The binding site on the acyl-coenzyme A thioesterase THEM4 poses a mixed chemical problem: its strands expose greasy side chains, while the neighbouring loops are rich in arginine and lysine. Greasy groups favor burial and charged groups favor water or an opposite charge, so a binder faces both preferences at once. Here the binder is a helical miniprotein of 81 residues. Every structure and binding effect below is computed, not measured.

Target sequence: MSQQRFKLKVEDDDFCFVCGDKNESGIHADFTVNDDNTATTKLVIPSRFQGWKGIVHGGIISTLLDEVSIYACRKITLKGVTAEMNVKFKKSVPTGKEITLQSKVIEIKRKLIFVHADLLIDGEVYATAETKVFNLE

Starting binder: SKNFSEEEKEELIDNLMDYVPGVIMSEDKDEVIDQMIEYAKENGLLEDLKEVLELVKNAFEGAGAEIYEKSLDIIEEILNN

Backbone model:
Amino acid sequence: MSQQRFKLKVEDDDFCFVCGDKNESGIHADFTVNDDNTATTKLVIPSRFQGWKGIVHGGIISTLLDEVSIYACRKITLKGVTAEMNVKFKKSVPTGKEITLQSKVIEIKRKLIFVHADLLIDGEVYATAETKVFNLE
Amino acid sequence: SKNFSEEEKEELIDNLMDYVPGVIMSEDKDEVIDQMIEYAKENGLLEDLKEVLELVKNAFEGAGAEIYEKSLDIIEEILNN
């Protein structure tokens, strides 16, 4: 049987600005990945990532929600690519305060993985994301 | 059409899904679409490709859906000729 297929290729070189060990300017978040297709991290975002004074930039919040969503897929694939992310900013996130990011795979349709993620402070949701991840494997 | 075991057909459909990131992200979208459709045609999967494209269309609203509608138009032309 003749087969020809395109496959998008990606590579991790440890320079991710969220978790990469080699990116000196990065956030260096450490993620816990669970067998139930959930992921979590706790961290403090320093003021160098602020937008308005004392408030974490919305783009940084989006980056964190994206990364924790990819980690929720880690038991399914090592090569997930975010195809779409819908972020809701509910409350301003202060710099210098411990935040929790958590995510869960909510549905898998073939190679398309649907992930929900929350940013929490003291158990209260400050931002959410609904993410569609492609499994490239 | 070819006769496949359920497991073999699932693998072929997974291989078909591998084209979807290229349709979304490649600068040569038309070439990736053509290869995807040719793979489906060679393996008797054109109806299955329609279902895959509906899944992706429903998951990606807006401009992404337009690309998948174009792919469906090509598939329908092939099936009607």
């Amino acid at each position: 049987m003749s087969q020809q297929r395109f496959k998008l290729k990606v590579e991790d070189d440890d320079f991710c600005f969220v978790c990469g060990d080699k990116n000196e300017s990065g956030i260096h978040a450490d993620f816990t990945v669970n067998d139930d297709n959930t992921a979590t991290t706790k961290l403090v975002i320093p003021s160098r990532f602020q937008g308005w004074k004392g408030i974490v930039h919305g783009g940084i919040i989006s980056t964190l929600l994206d990364e924790v969503s990819i980690y929720a897929c880690r038991k399914i694939t090592l090569k997930g690519v975010t195809a779409e992310m819908n972020v809701k900013f509910k409350k301003s996130v202060p710099t210098g305060k411990e935040i929790t990011l958590q995510s869960k795979v909510i549905e898998i349709k073939r190679k398309l993985i649907f992930v929900h993620a929350d940013l929490l402070i003291d158990g209260e949701v400050y931002a959410t994301a609904e993410t569609k991840v492609f499994n490239l494997e | 059409s070819k006769n496949f075991s359920e497991e073999e057909k699932e693998e072929l459909i997974d291989n078909l899904m591998d084209y979807v990131p290229g349709v979304i992200m490649s600068e040569d979208k038309d070439e990736v679409i053509d290869q995807m459709i040719e793979y489906a045609k060679e393996n008797g999967l054109l109806e299955d490709l329609k279902e895959v494209l509906e899944l992706v269309k429903n998951a990606f609203e807006g401009a992404g859906a337009e690309i998948y509608e174009k792919s469906l138009d090509i598939i329908e032309e092939i099936l009607n000729n």

## Design 1: Q35D

With Q35D, is predicted binding tightened or loosened? Seemingly neither. On the binder's second helix, Gln35 grazes target Phe6, whereas Asp35 rests against it and forms a salt bridge with target Arg5. The cost of drawing charges out of water may offset the new pairing. The starting design stays.

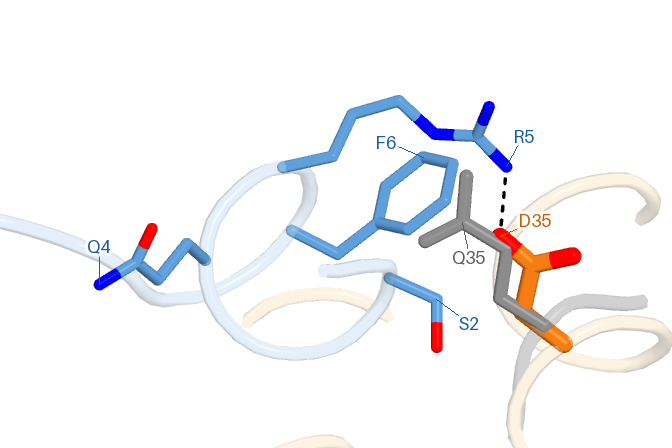
Q35D, with the old side chain gray, the new one orange, and target residues including Arg5 and Phe6 blue. Dashes in these pictures mark polar contacts in a single prediction; the text counts only contacts that most of the models share.

## Design 2: I13G/Y19E

Is I13G/Y19E predicted to be a stronger binder than the starting design? No, weaker. On the binder's first helix, Ile13 lies against target Arg110, while Tyr19 touches target Phe6 and hydrogen-bonds to the backbone of target Arg5. The variant has no reliable pose, and either change could be responsible.

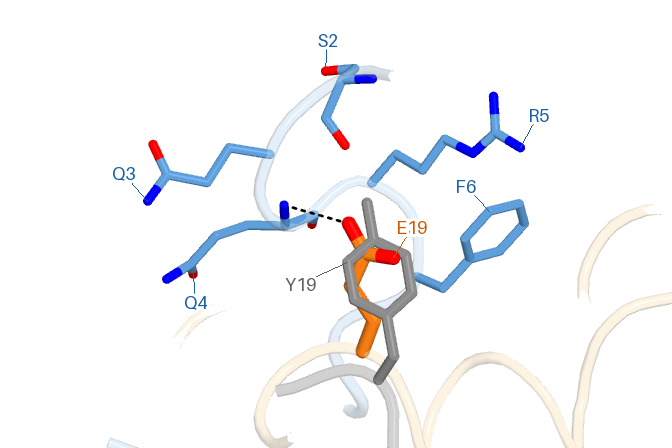
Y19E near target Arg5 and Phe6.

## Design 3: N15P

Does N15P compromise predicted binding? Yes, it does. Binder Asn15 contacts and hydrogen-bonds to target Arg5. Proline lacks that amide side chain and may also kink the first helix, though the modelled complex is too uncertain to show this.

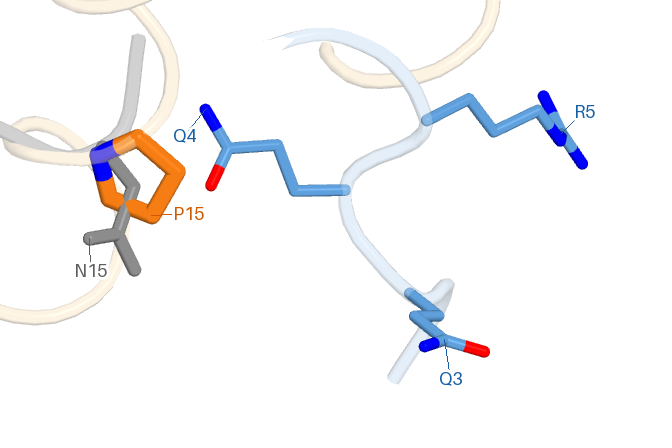
N15P beside target Gln3, Gln4 and Arg5.

## Design 4: E42K/F60D

Which is predicted to bind more strongly, E42K/F60D or the starting design? The starting design. Binder Glu42 only brushes target Ser2, but Phe60, in a binder loop, nestles among target Ala83, Glu84, Leu112, Lys132 and Phe134. A carboxylate probably suits that partly greasy spot poorly, although the changes come together and yield no dependable pose.

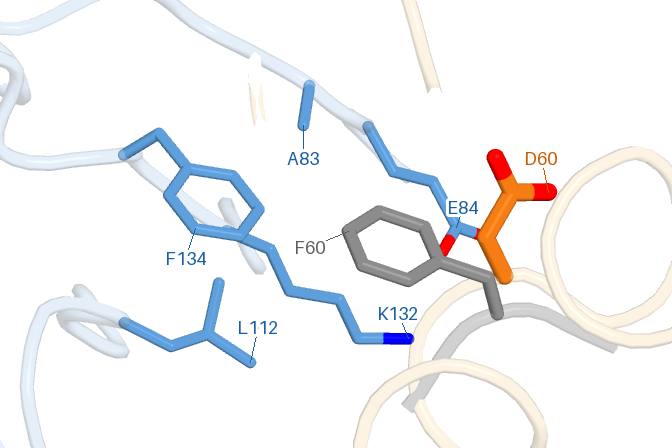
F60D laid onto the earlier pose, among target Ala83, Leu112 and Phe134.

## Design 5: I24M/M25F

With I24M/M25F, is modelled binding tightened or loosened? Tightened, by the look of it. In the binder's first helix, position 24 trades target Phe134 for Ala83. Binder Met25 reaches only target Val81, whereas Phe25 also meets target Leu8, Ala83 and Phe134, though binder Pro21 loses Leu8. Broader hydrophobic coverage may explain the gain, but neither change can claim it alone. Both are carried forward.

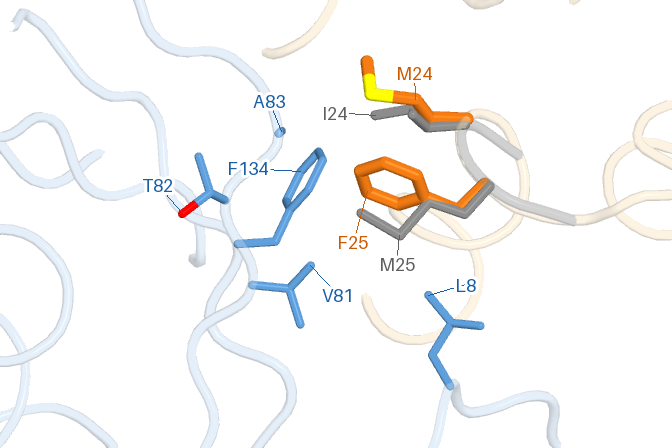
I24M/M25F with target Leu8, Val81, Ala83 and Phe134.

## Design 6: Y19H

Is Y19H expected to bind more strongly than the best design so far? No, more weakly. Binder Tyr19 here leans on target Arg5 and Phe6 and hydrogen-bonds to the backbone of target Gln4. His19 contacts only target Lys7. The smaller ring seems to cover this loop less well, despite new salt bridges elsewhere.

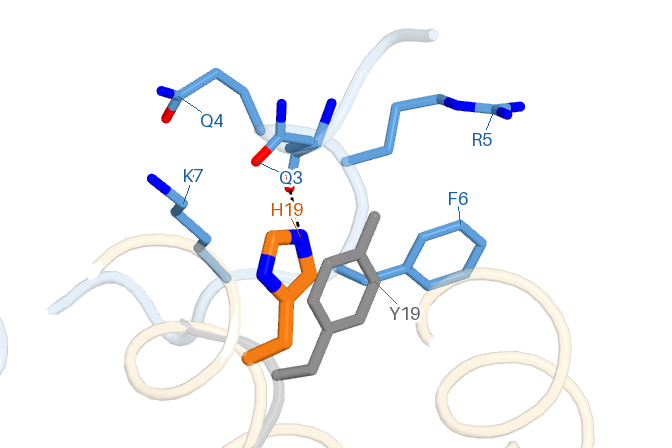
Y19H beside target Gln4, Arg5, Phe6 and Lys7.

## Design 7: D14P/A59L

Does D14P/A59L compromise computed binding? Yes, it weakens it. Binder Asp14 touches target Lys111, and Ala59, on the third helix, sits against target Phe114 with a backbone hydrogen bond to target Lys132. Proline could distort the first helix or leucine could crowd its site; no trustworthy pose emerges to distinguish these.

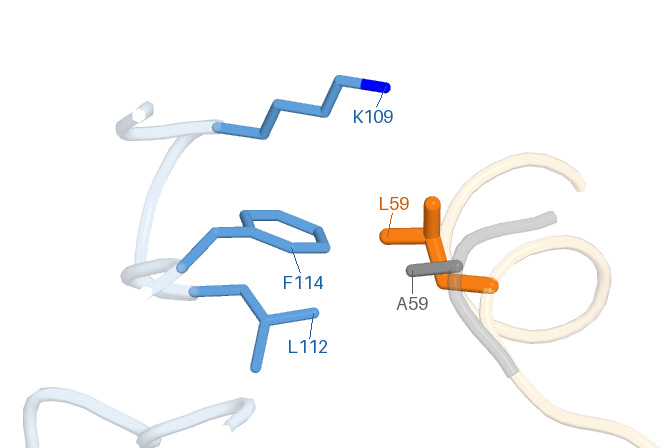
A59L near target Lys109, Leu112 and Phe114.

## Design 8: M17W

Rank M17W against the best design so far: which is predicted to bind more strongly? The variant, by a wide margin. Like methionine, binder Trp17 lies against target Arg110 and Lys111. Its broad ring may better cover their long side chains and attract their positive charges. Nearby, binder Asp14 gains a salt bridge to target Arg110, binder Asn15 gains a backbone hydrogen bond to target Arg5, and binder Asp18 switches a salt bridge from target Lys111 to Lys7. Trp17 is kept.

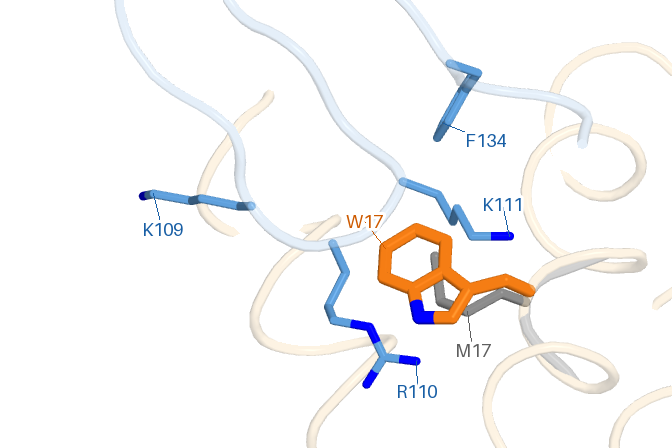
M17W beside target Arg110 and Lys111.

## Design 9: E42K/F60L

With E42K/F60L, is predicted binding tightened or loosened? Greatly loosened. Binder Glu42 now has no lasting target contact, so suspicion falls on removing the Phe60 ring from the target's strands. The variant cannot be placed reliably, and this pair alone cannot settle the cause.

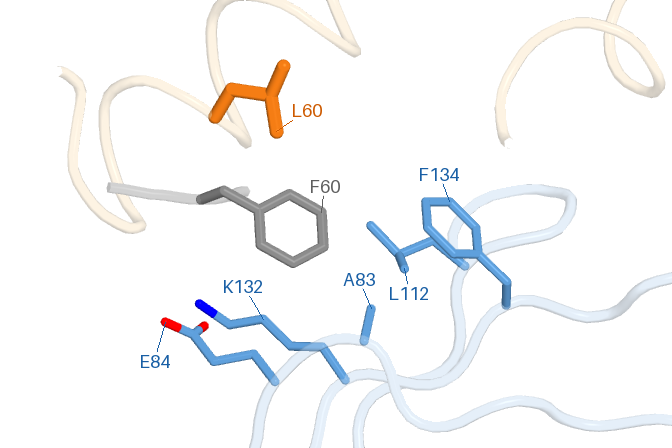
F60L laid onto the earlier pose, near target Leu112, Lys132 and Phe134.

## Design 10: N43I

Is N43I predicted to be a stronger binder than the best design so far? Yes, stronger. Neither side chain at this position on the binder's second helix steadily touches the target, so the contacts do not explain the gain. Ile43 is carried forward.

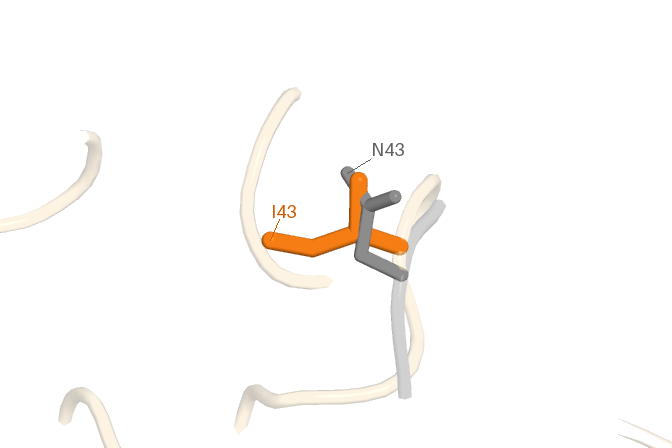
N43I, with no target residue close enough to draw.

## Design 11: F60W

Does F60W compromise modelled binding? Yes, severely. Binder Trp60 holds none of phenylalanine's contacts, and the pose shifts. Binder Glu10 and Asn15 lose hydrogen bonds to target Arg110 and Arg5, respectively, and new contacts elsewhere do not compensate. The larger ring apparently does not fit this site.

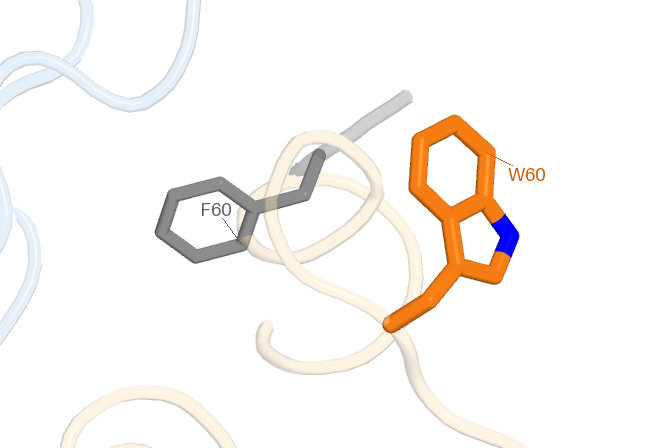
F60W, with the old binder laid onto the new pose and no target residue close enough to draw.

## Design 12: F4Y

Which is expected to bind more strongly, F4Y or the best design so far? Neither; they look equivalent. In this loop near the binder's amino terminus, neither ring keeps contact with the target, so the added hydroxyl probably has little to do. Phe4 stays.

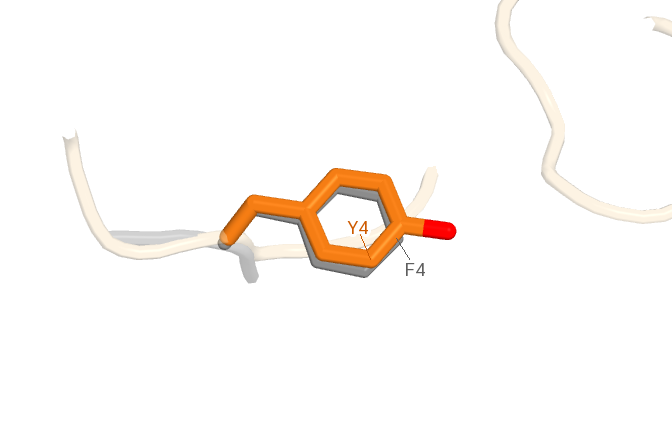
F4Y, with no target residue within drawing range.

## Design 13: E42K

With E42K alone, is computed binding tightened or loosened? Seemingly neither. Neither charge at this spot on the binder's second helix engages the target steadily, and Glu42 stays. This points to the Phe60 changes as the cause of the losses in designs 4 and 9.

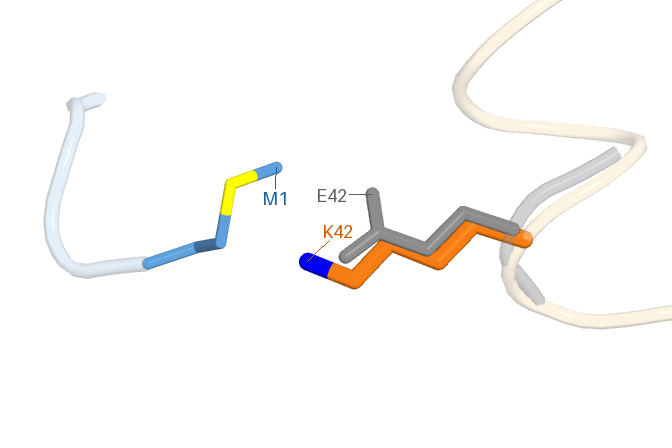
E42K near target Met1.

## Design 14: V20G

Is V20G predicted to bind more strongly than the best design so far? No, far more weakly. Binder Val20 presses on target Phe134, which glycine scarcely reaches, and binder Asn15, Asp18 and Tyr19 each lose an interaction with target Arg5. Glycine probably leaves a gap and may also make the first helix less stable.

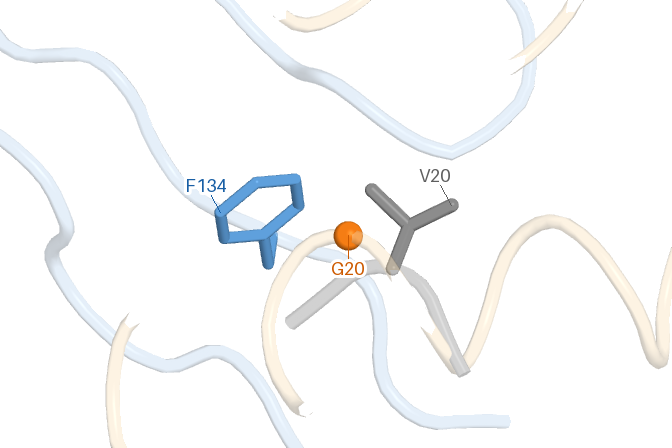
V20G beside target Phe134.

## Design 15: Q35D/F60L

Does Q35D/F60L compromise predicted binding? Yes, heavily, and no credible pose remains. Binder Gln35 only skims target Phe6, and Q35D is neutral in the starting design. Losing binder Phe60's fit against the strands is the likelier cause.

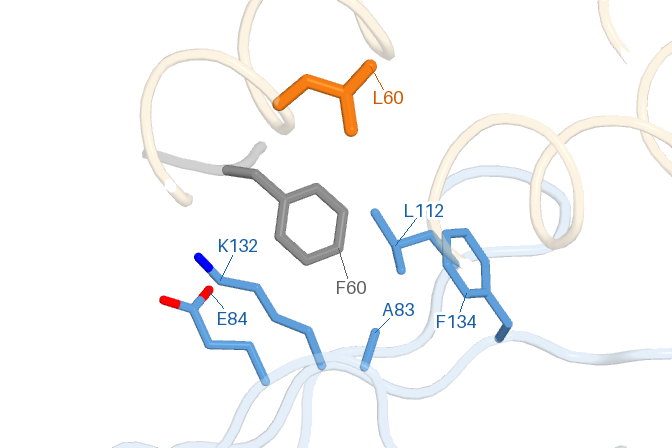
F60L laid onto the earlier pose, with target Ala83, Glu84 and Phe134.

## Design 16: F60L

Rank F60L alone against the best design so far: which is modelled to bind more strongly? The existing design, by far. Binder Leu60 makes no lasting target contact, and binder Met24 loses target Phe134. This change suffices for a large loss. Considered alongside aspartate and tryptophan, it suggests that the site needs phenylalanine's size and flat shape as well as its greasiness.

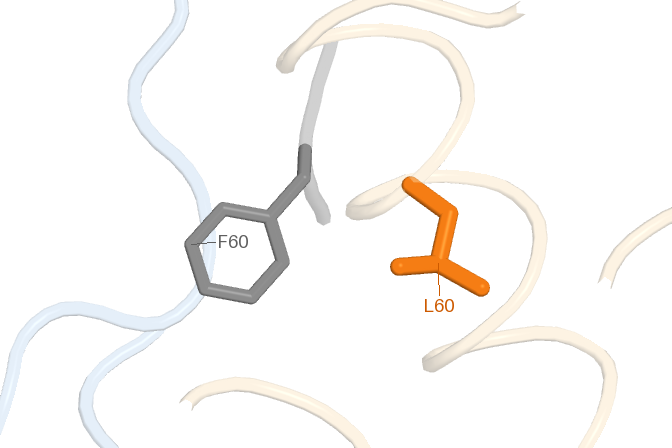
F60L, with the old binder laid onto the new pose and no target residue near enough to show.

## Design 17: Y19E

With Y19E alone, is predicted binding tightened or loosened? Sharply loosened. Binder Tyr19 rests on target Arg5 and Phe6, while the glutamate variant has no reliable placement. As with histidine, losing tyrosine's broad ring seems costly, even when the replacement carries a charge opposite to the loop's.

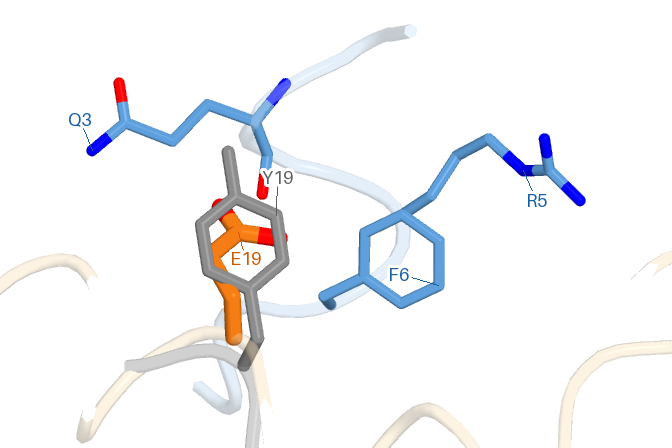
Y19E near target Gln3, Arg5 and Phe6.

## Design 18: F4Y/V20G

Is F4Y/V20G expected to be a stronger binder than the best design so far? No, much weaker. Binder position 4 still has no steady target contact, while target Phe134 loses binder Phe25 and hardly meets Gly20. Given the single changes in designs 12 and 14, glycine is the likely cause.

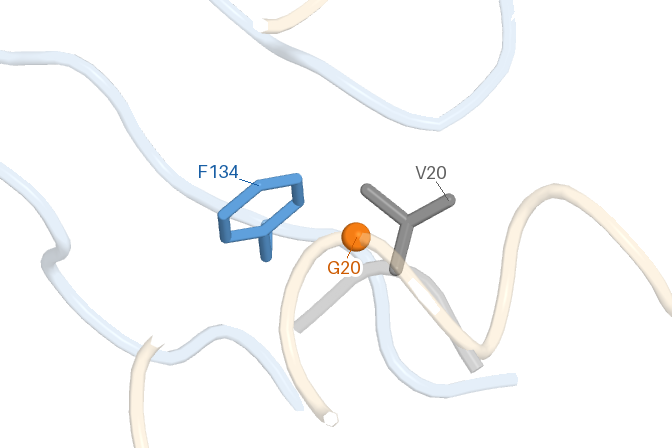
V20G with target Phe134.

## Design 19: F25V

Does F25V compromise computed binding? Yes, it does. Binder Phe25 spans target Leu8, Val81, Ala83 and Phe134, but valine retains only Leu8, and binder Met24 also loses target Phe134. Valine appears too short to cover this patch, so Phe25 stays.

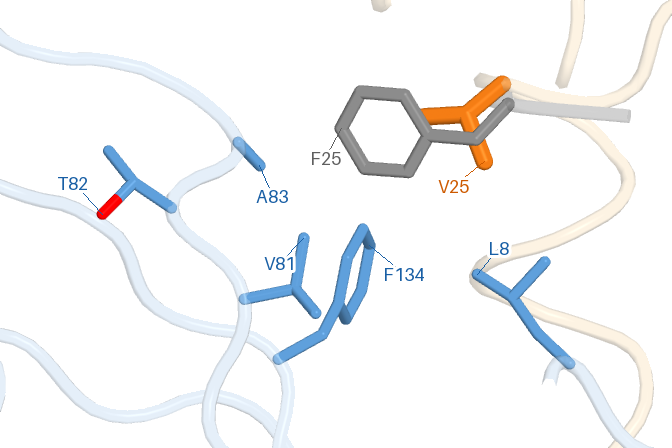
F25V among target Leu8, Val81, Ala83 and Phe134.

## What the predictions favor

The best design overall carries I24M/M25F, M17W and N43I. It is predicted to bind far better than the starting design, with a confidently modelled interface.

Final binder: SKNFSEEEKEELIDNLWDYVPGVMFSEDKDEVIDQMIEYAKEIGLLEDLKEVLELVKNAFEGAGAEIYEKSLDIIEEILNN

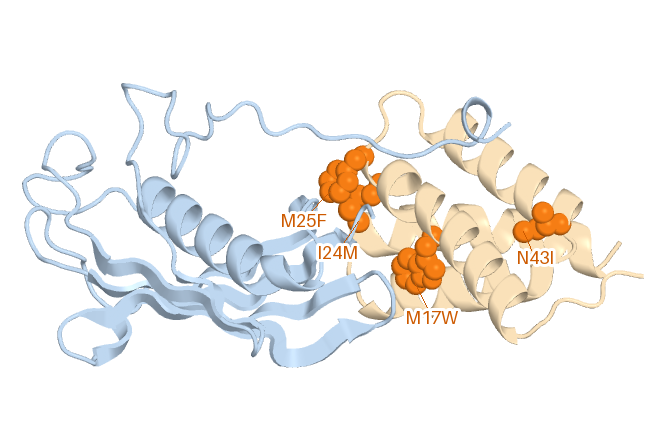
The final complex, with the target pale blue, the binder pale orange, and side chains that differ from the start as orange spheres.

Against the target's strands, the predictions favor close hydrophobic coverage around Phe134, supplied by binder Val20, Pro21, Met24, Phe25, Val56 and Phe60. Position 60 is particularly selective, preferring phenylalanine to both leucine and tryptophan.

Against the target's positive loops, they favor large aromatic side chains: binder Trp17 on target Arg110 and Lys111, and binder Tyr19 on target Arg5 and Phe6. Binder Glu10, Asp14 and Asp18 add salt bridges and Asn15 adds hydrogen bonds, although an extra salt bridge from position 35 brings no evident gain. Binder Ile43 is favored for reasons the contacts leave open.

The predictions argue against shrinking binder positions 20 and 25, replacing Phe60, trading Tyr19 for histidine or glutamate, and introducing glycine or proline along the contact face of the first helix.